User: What surface does this nanobody cover on its target, a Pyrinomonas protein of the polyketide cyclase/dehydrase and lipid transport family?

Target: MFRVGASFSGHLETRAELAHARAFFDEPRTFIDLMPNVQEIVVNADGTRRWLIQAEVPWLGRMSMGFKVRRVEDEECLIEWVPVIGEQRNLLRYALAFERKGGRTSVRIVQQIELRRARASELHRLAGVLGADRISAEMQSRLREIMGTFLRRARERLDRADVALHGP

Starting nanobody: DVQLVESGGGLVQPGGSLRLSCAASGDTWNIVAMGWYRQAPGKQRELVATIARAGVTKYADSVKGRFTISRDNAKNTVYLQMNSLRPEDTAVYYCNARVSTSPRGYTDYWGQGTLVTVSS

Here is the predicted structure of the unmutated complex.
């Protein structure tokens, strides 16, 4: 089994109310617009979603990959998505936790991606030469950059001056 | 299938501290929460603490302020720091992993348990 992956844990704070911030992160358009590598999110009738993510890994070029996720029945202060049952190749999971403190909403996000293949060559011709550790290190570096950009853009959108000008 | 390996139990004097660890392995991608339960002789198993992947925690009232649950997502490991231990904390402590099986369904996996004895 050839496995490569990356994980991220991060945080933002916003003046937006908790319910508003939660609704913002529930919306697929938020990720399509603000996360650099997301090409598409298909919302299926059964409540599952398919993320189309463009990955660019040095030496391996560009690859588009689909990730099917399902909603975990959630609490008011939590959003959680996990891989659909039976998924063994393209694994994505993420969760957000929301907490209201002192006029600000704290949002924590965790995200994990893993690609699994029977052999390295099923991922890419050069994957066996590079090895799983090197590919995962590059994926980790790229994920950190993407998520940093996403969280900055999300905070700016949530704190946008238009909302401030129309509030009490 | 999920396997849970616990460690850290033992004998300690009242007022002492112990740290429990539990590592999950196997099909861990659908674990939505991990935690600790305990069972004293002659009593029902009771919740001690749980933690979700994004860090949301819950504690039994009897341990608030004394016990702290934490999680290392990279290692699929959960920890329970137990401070100011009392004789009534004596129990077998079980690690739990809650695995989502459908939009509303869960299966719980349990460790074998580790004994904590608080005695003079």
């Amino acid at each position: 089994m050839f496995r490569v992956g990356a994980s991220f844990s991060g945080h933002l704070e916003t003046r937006a109310e908790l319910a508003h911030a939660r609704a913002f992160f529930d919306e697929p358009r938020t990720f399509i617009d603000l996360m650099p590598n997301v090409q598409e999110i298909v919302v299926n009738a059964d409540g599952t979603r398919r993320w189309l993510i463009q990955a660019e890994v040095p030496w391996l070029g560009r690859m588009s990959m689909g990730f099917k996720v399902r909603r975990v029945e959630d609490e008011e202060c939590l959003i959680e998505w996990v891989p659909v049952i039976g998924e063994q190749r393209n694994l994505l999971r993420y969760a957000l936790a929301f907490e209201r403190k002192g006029g600000r909403t704290s949002v924590r996000i965790v995200q994990q991606i893993e690609l699994r293949r029977a052999r390295a060559s099923e991922l890419h011709r050069l994957a066996g030469v590079l090895g799983a550790d090197r590919i995962s290190a590059e994926m980790q570096s790229r994920l950190r950059e993407i998520m940093g950009t996403f969280l900055r853009r999300a905070r700016e959108r949530l704190d946008r001056a238009d909302v401030a000008l129309h509030g009490p | 299938d999920v396997q849970l390996v616990e460690s850290g139990g033992g004998l300690v004097q009242p007022g002492g501290s112990l740290r429990l660890s539990c590592a999950a392995s196997g099909d861990t991608w659908n674990i939505v929460a991990m935690g600790w339960y305990r069972q004293a002789p002659g009593k029902q198993r009771e919740l001690v603490a749980t933690i979700a992947r994004a860090g949301v925690t819950k504690y039994a009232d009897s341990v608030k302020g004394r016990f702290t649950i934490s999680r290392d997502n990279a290692k699929n490991t959960v920890y329970l720091q137990m401070n100011s231990l009392r004789p009534e904390d004596t129990a077998v402590y079980y690690c739990n992993a809650r695995v989502s099986t459908s939009p509303r369904g869960y299966t719980d996996y349990w460790g074998q348990g580790t004994l904590v004895t608080v005695s003079s």

Model: It covers a face of strands and adjoining loops, where target residues such as Pro83, Leu91 and Ala95 lie among charged ones, including Arg70, Glu73, Arg93 and Arg108. All structures and binding effects here are computed, not measured. Numbering is sequential along each chain, not an antibody scheme. Mutated residues are the binder's, and their partners are the target's. Each mutant is compared with the reference, the best design so far.

User: Take T28N, R53K and S100A. Thr28 in CDR1 makes a backbone hydrogen bond to the target's Arg93, Arg53 in CDR2 lies against Arg93 and Val110, and Ser100 in CDR3 hydrogen-bonds to Arg70. How would you classify this mutant?

Model: Strongly affinity-reducing, by prediction. No reliable bound structure emerges. Alanine lacks serine's hydroxyl, which may matter, but any of the three mutations could be responsible.

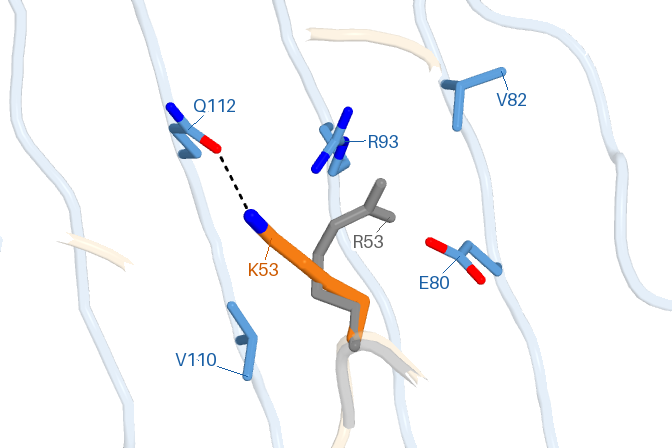
R53K near target Glu80, Arg93 and Val110, with the old side chain gray, the new one orange and target residues blue. Here and below, any dashes link polar atoms that lie close in one sampled model; the discussion ignores those that don't recur across predictions.

User: Asn30 in CDR1 hydrogen-bonds to Arg70. Ala54 in CDR2 rests on Ala95 and Ala97, its backbone bonded to Arg108. Should N30D with A54V go into affinity maturation?

Model: No; the pair is predicted to undermine binding. Asp30 forms a salt bridge with Arg70, and Val54 touches more of the target, including Leu96 and Val110, but loses the Arg108 bond. Valine may be too bulky here, though its effect isn't isolated.

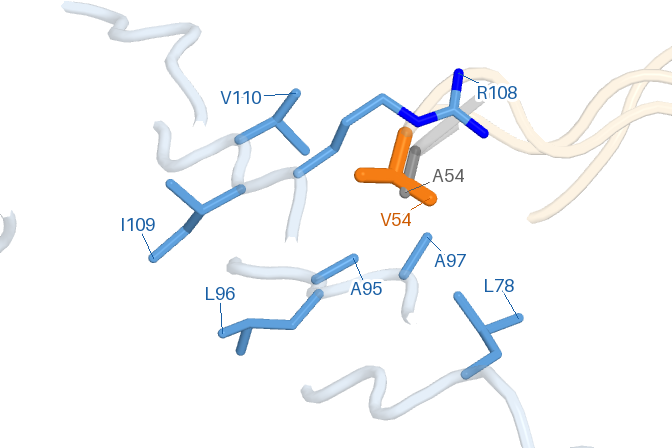
A54V beside target Ala95, Ala97, Arg108 and Val110.

User: Next are S100K and T101S. Ser100 bonds to Arg70, while Thr101 only grazes Arg70 and Ile85. Tighter, looser or the same?

Model: Much looser, the prediction says, with no dependable placement of the binder. A long, positive lysine beside the target's Arg70 is a plausible cause, although T101S may contribute.

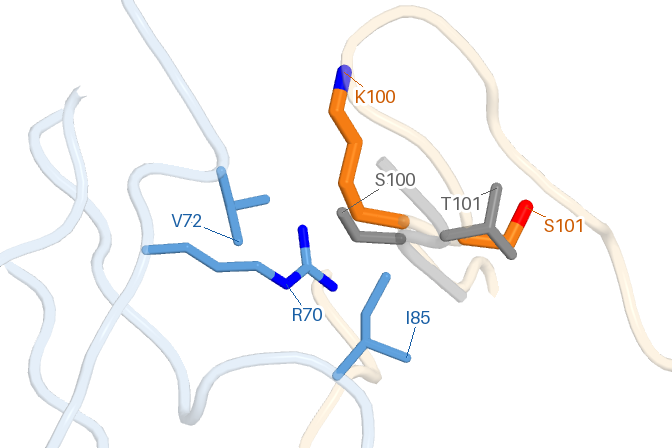
S100K and T101S near target Arg70, Val72 and Ile85.

User: Does R53K with V56I cost us anything? In CDR2, Arg53 meets Arg93 and Val110, and Val56 brushes Ala97 and Arg108.

Model: Yes, predicted binding drops. Lys53 keeps the same partners and still puts a positive charge by Arg93, while Ile56 settles against Leu78 and Ala97. These contacts don't explain the loss.

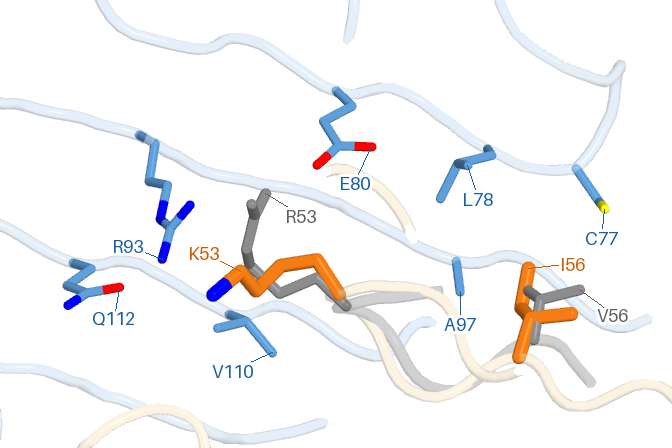
R53K and V56I among target Leu78, Arg93, Ala97 and Val110.

User: Tyr106 in CDR3 has no consistent contact with the target. Is Y106F affinity-enhancing, affinity-reducing or neutral?

Model: Neutral, as modelled, so the reference stays. Without the hydroxyl, the ring leans on Val72, but that hydrophobic contact apparently adds little.

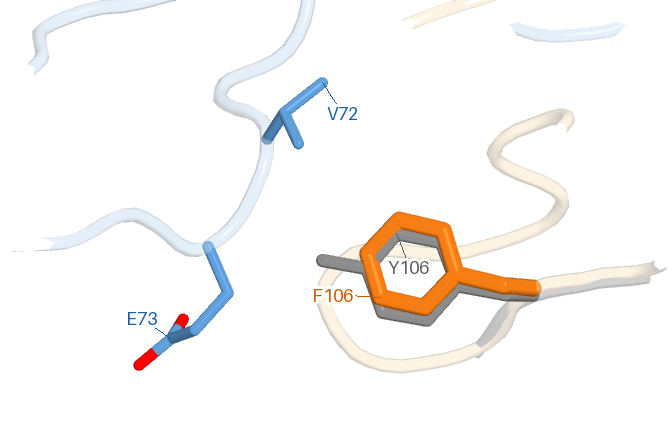
Y106F beside target Val72 and Glu73.

User: Should Y106K, at that same unengaged position, go into the maturation round?

Model: It's optional; predicted binding is about unchanged, and it isn't carried forward. Lys106 only skims Val72 and Glu73, and the binder's Gly55 gains a backbone hydrogen bond to Arg108. Tolerance of both a ring and a positive charge suggests a peripheral position.

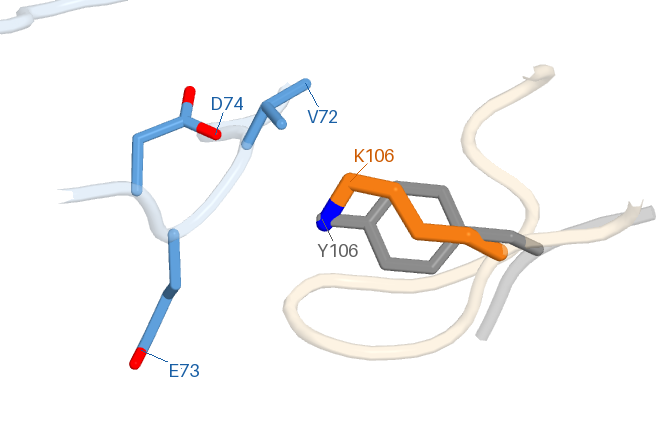
Y106K near target Val72, Glu73 and Asp74.

User: Gly55 in CDR2 lightly touches Arg108, and Ser100 has its bonds to Arg70. What's the verdict on G55I with S100T?

Model: Far looser, by prediction. Thr100 retains a hydroxyl but loses the Arg70 bonds. Ile55 reaches Ala97 and Arg108, while the binder's Arg53 leaves Val110 and its Ala54 leaves Ala95 and Ala97. Branched side chains may crowd either site.

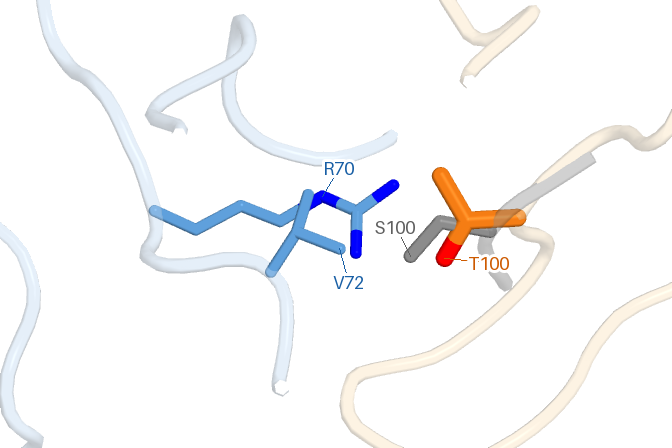
S100T beside target Arg70 and Val72.

User: Ala54 sits on the target's Ala95 and Ala97. Does A54S alone cost any binding?

Model: Yes, a great deal is predicted to be lost, and no convincing complex forms. A hydroxyl probably pays to shed water on this nonpolar patch without finding a partner. Together with the valine mutant, this suggests the spot suits something small and nonpolar.

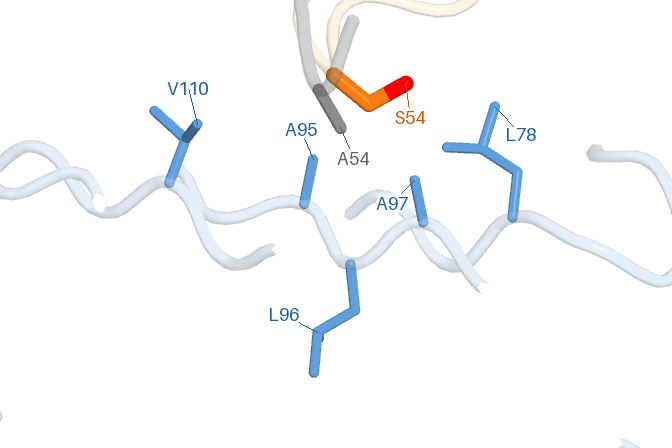
A54S near target Leu78, Ala95, Ala97 and Val110.

User: Classify N30S, P103I and Y106D together. Asn30 bonds to Arg70, Pro103 in CDR3 makes a backbone-to-backbone hydrogen bond with Glu73, and Tyr106 has no regular partner.

Model: The model makes them strongly affinity-reducing. Ser30 hardly reaches Arg70, Ile103 loses Glu73, and so does the binder's Arg104. Asp106 brings a negative charge close to Glu73, so repulsion may help dislodge the loop, but the causes can't be separated.

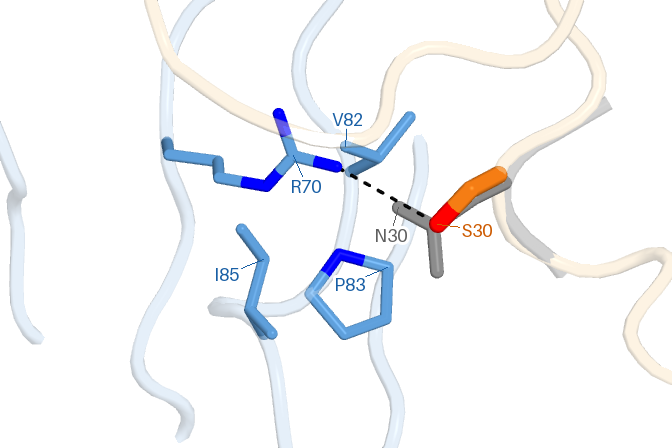
N30S near target Arg70, Val82, Pro83 and Ile85.

User: Should T101V with S102M be included? Thr101 grazes Arg70 and Ile85, and the backbone of Ser102 bonds to Arg70.

Model: No; they are expected to weaken binding. Val101 only brushes Arg70. Met102 lies against Arg70 and Ile85 without the backbone bond, and the binder's Pro103 loses its bond to Glu73. Greasy contact seems a poor exchange for those hydrogen bonds.

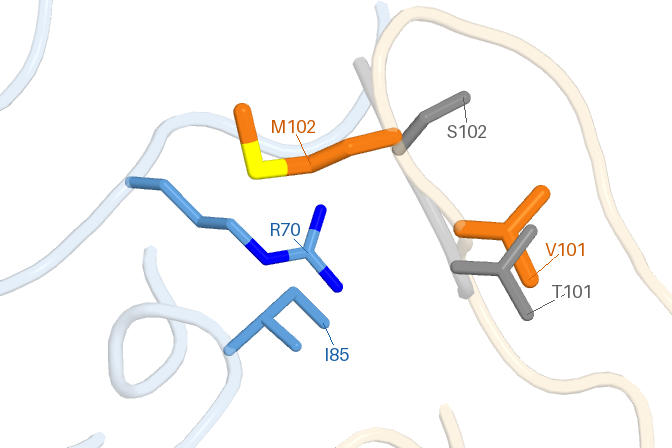
S102M and T101V beside target Arg70 and Ile85.

User: Ala52 in CDR2 has no lasting contact, and Pro103 has its backbone bond to Glu73. Give a verdict on A52S with P103R.

Model: Tighter, as computed, so this becomes the reference. Arg103 keeps the backbone bond, adds a salt bridge to Glu73 and lies along the target's Arg71 despite their like charges. Ser52 just reaches Leu78, and the binder's Gly55 bonds to Arg108. The salt bridge is the likeliest reason, though neither mutation is tested alone.

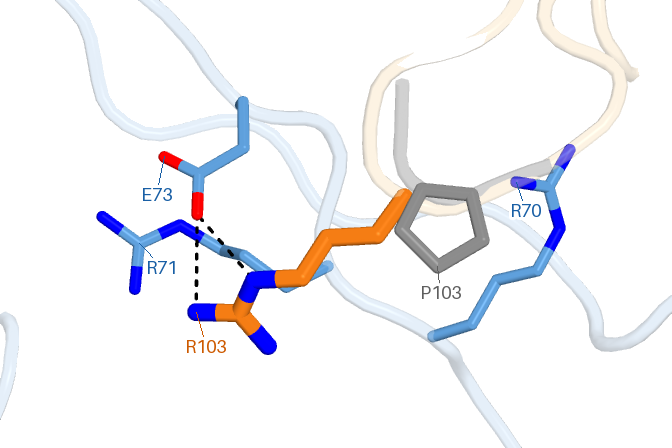
P103R with target Arg70, Arg71 and Glu73.

User: In this reference, the binder's Arg104 also rests against Glu73 and forms a salt bridge with it. Does R104P cost anything?

Model: Yes, modelled binding falls. Pro104 makes no stable contact, the binder's Ser102 loses its bond to Arg70, and its Arg103 leaves the target's Arg71. Proline removes the charge and probably reshapes the loop too.

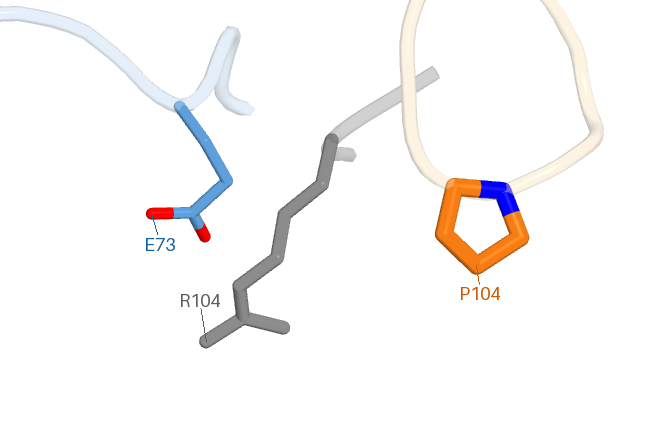
R104P beside target Glu73.

User: Asn30 still hydrogen-bonds to Arg70. How does N30H classify?

Model: Affinity-enhancing, by prediction, and it is the new reference. His30 trades Arg70 for contact with Val82 and Ile85 and a hydrogen bond to the backbone of Pro83, though the binder's Arg103 loses some contact with Glu73. Histidine likely fits because its ring can both cover nonpolar surface and donate a hydrogen bond.

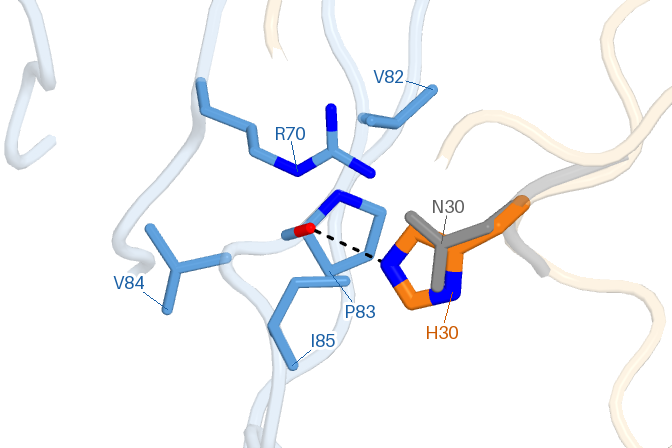
N30H among target Arg70, Val82, Pro83 and Ile85.

User: Should A33P, R53L and Y106F go in together? Ala33 in CDR1 and Tyr106 have no regular partners, and Arg53 lies against the target's Arg93.

Model: Yes; they are predicted to boost binding, and all three join the reference. Leu53 contacts Arg93 and Ala95, Phe106 meets Val72 and Asp74, and Pro33 grazes Asp74. A backbone bond to Arg93 passes from the binder's Trp29 to its Ile31, and its Lys58 regains a salt bridge with Glu75 seen in the starting design. Removing repulsion at position 53 is a plausible reason, since Y106F alone looked neutral earlier, but proline may also help by stiffening CDR1.

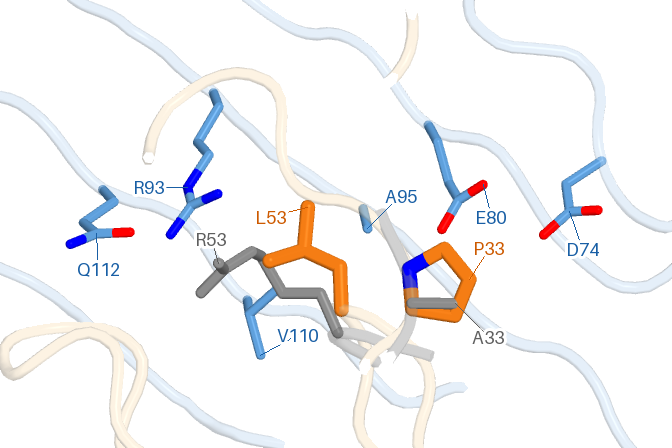
R53L and A33P near target Asp74, Arg93 and Ala95.

User: What's the verdict on W29M, H30I and S52T? Trp29 in CDR1 spans Pro83, Leu91 to Arg93, and Gln112 to Glu114. His30 holds Val82, Pro83 and Ile85, and Ser52 skims Leu78 and Glu80.

Model: Much looser in the prediction. Met29 no longer reaches Ile113 or Glu114, Ile30 cannot make histidine's hydrogen bond, and Thr52 only brushes Leu78. The binder's Lys58 also loses its salt bridge. Giving up both CDR1 rings probably matters most.

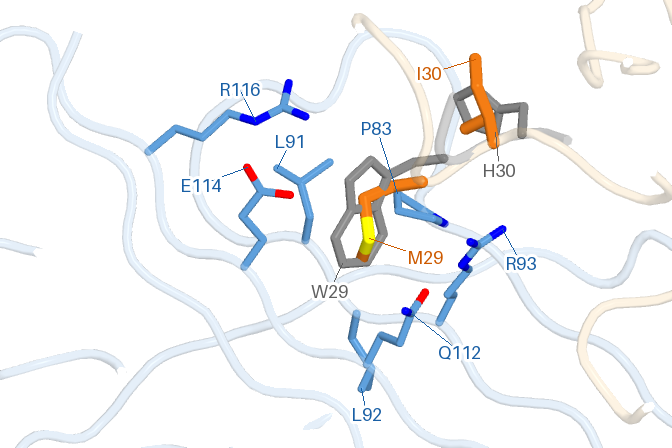
W29M and H30I near target Pro83, Leu91, Arg93 and Glu114.

User: Is there a cost to W29I with R103G? Trp29 covers that broad patch, and Arg103 contacts the target's Arg71 and Glu73.

Model: Yes, a large predicted loss. Ile29 touches only Leu91 and Arg93, Gly103 gives up Glu73, and the binder's His30 slips from its site. A new salt bridge from binder Asp27 to target Arg116 doesn't compensate. Either mutation could explain this, as each removes a large anchoring side chain.

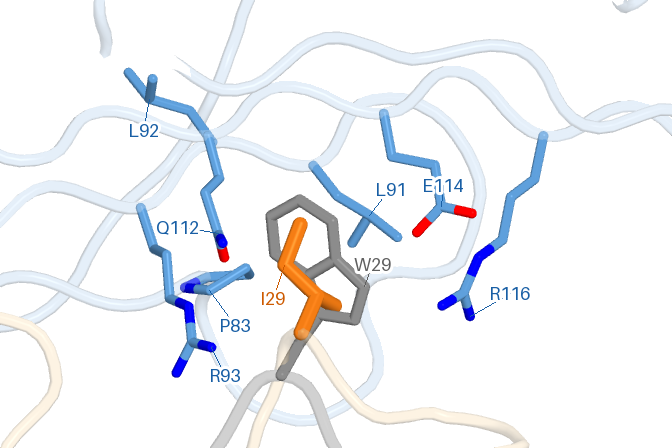
W29I among target Pro83, Leu91, Arg93 and Gln112.

User: Classify S100F with R103K. Ser100 bonds to Arg70 and touches Val72, and Arg103 has its salt bridge to Glu73.

Model: Affinity-reducing, as modelled. Phe100 keeps Val72 and the backbone bond to Arg70 but loses the side-chain bond. Lys103 keeps its backbone bond to Glu73 without the salt bridge, so positive charge alone may not suffice. The binder's Ser102 and Phe106 also lose contacts, suggesting a shifted CDR3.

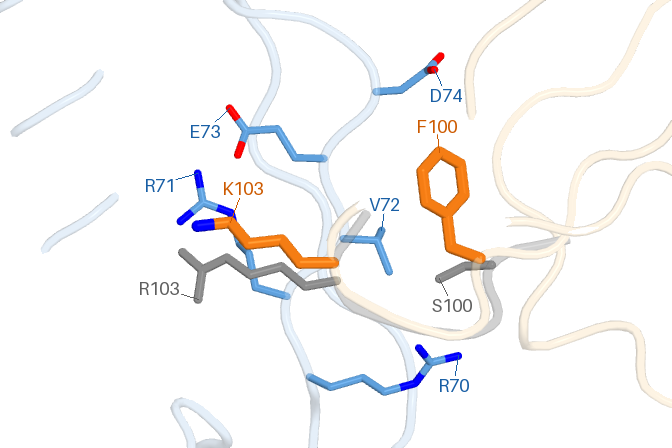
R103K and S100F near target Arg70, Val72 and Glu73.

User: Which design comes out best overall?

Model: The one carrying N30H, A33P, A52S, R53L, P103R and Y106F. It is predicted to bind far better than the start, with a confidently modelled interface.

Final nanobody: DVQLVESGGGLVQPGGSLRLSCAASGDTWHIVPMGWYRQAPGKQRELVATISLAGVTKYADSVKGRFTISRDNAKNTVYLQMNSLRPEDTAVYYCNARVSTSRRGFTDYWGQGTLVTVSS

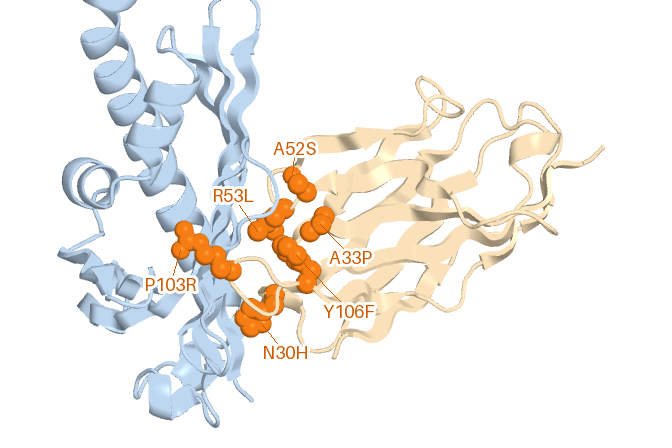
The whole final complex, with the target pale blue, the binder pale orange and side chains that differ from the start as orange spheres.

User: What does this target want from a binder?

Model: In CDR1, the predictions favor a broad aromatic, Trp29, over the target's Pro83, Leu91 and Arg93, and His30 against its Val82 and Ile85, bonding to the Pro83 backbone. In CDR2, they favor uncharged Leu53 beside the target's Arg93, and small, nonpolar Ala54 on its Ala95. In CDR3, they favor Ser100 and Ser102 hydrogen-bonding to the target's Arg70, and arginines at 103 and 104 pairing with its Glu73. Position 106 is more forgiving.

They disfavor serine at 54 and proline at 104. With less certainty, because those mutations come in combinations, they also disfavor shrinking Trp29, enlarging Ala54 or Gly55, replacing Ser100, and putting a negative charge near the target's Glu73.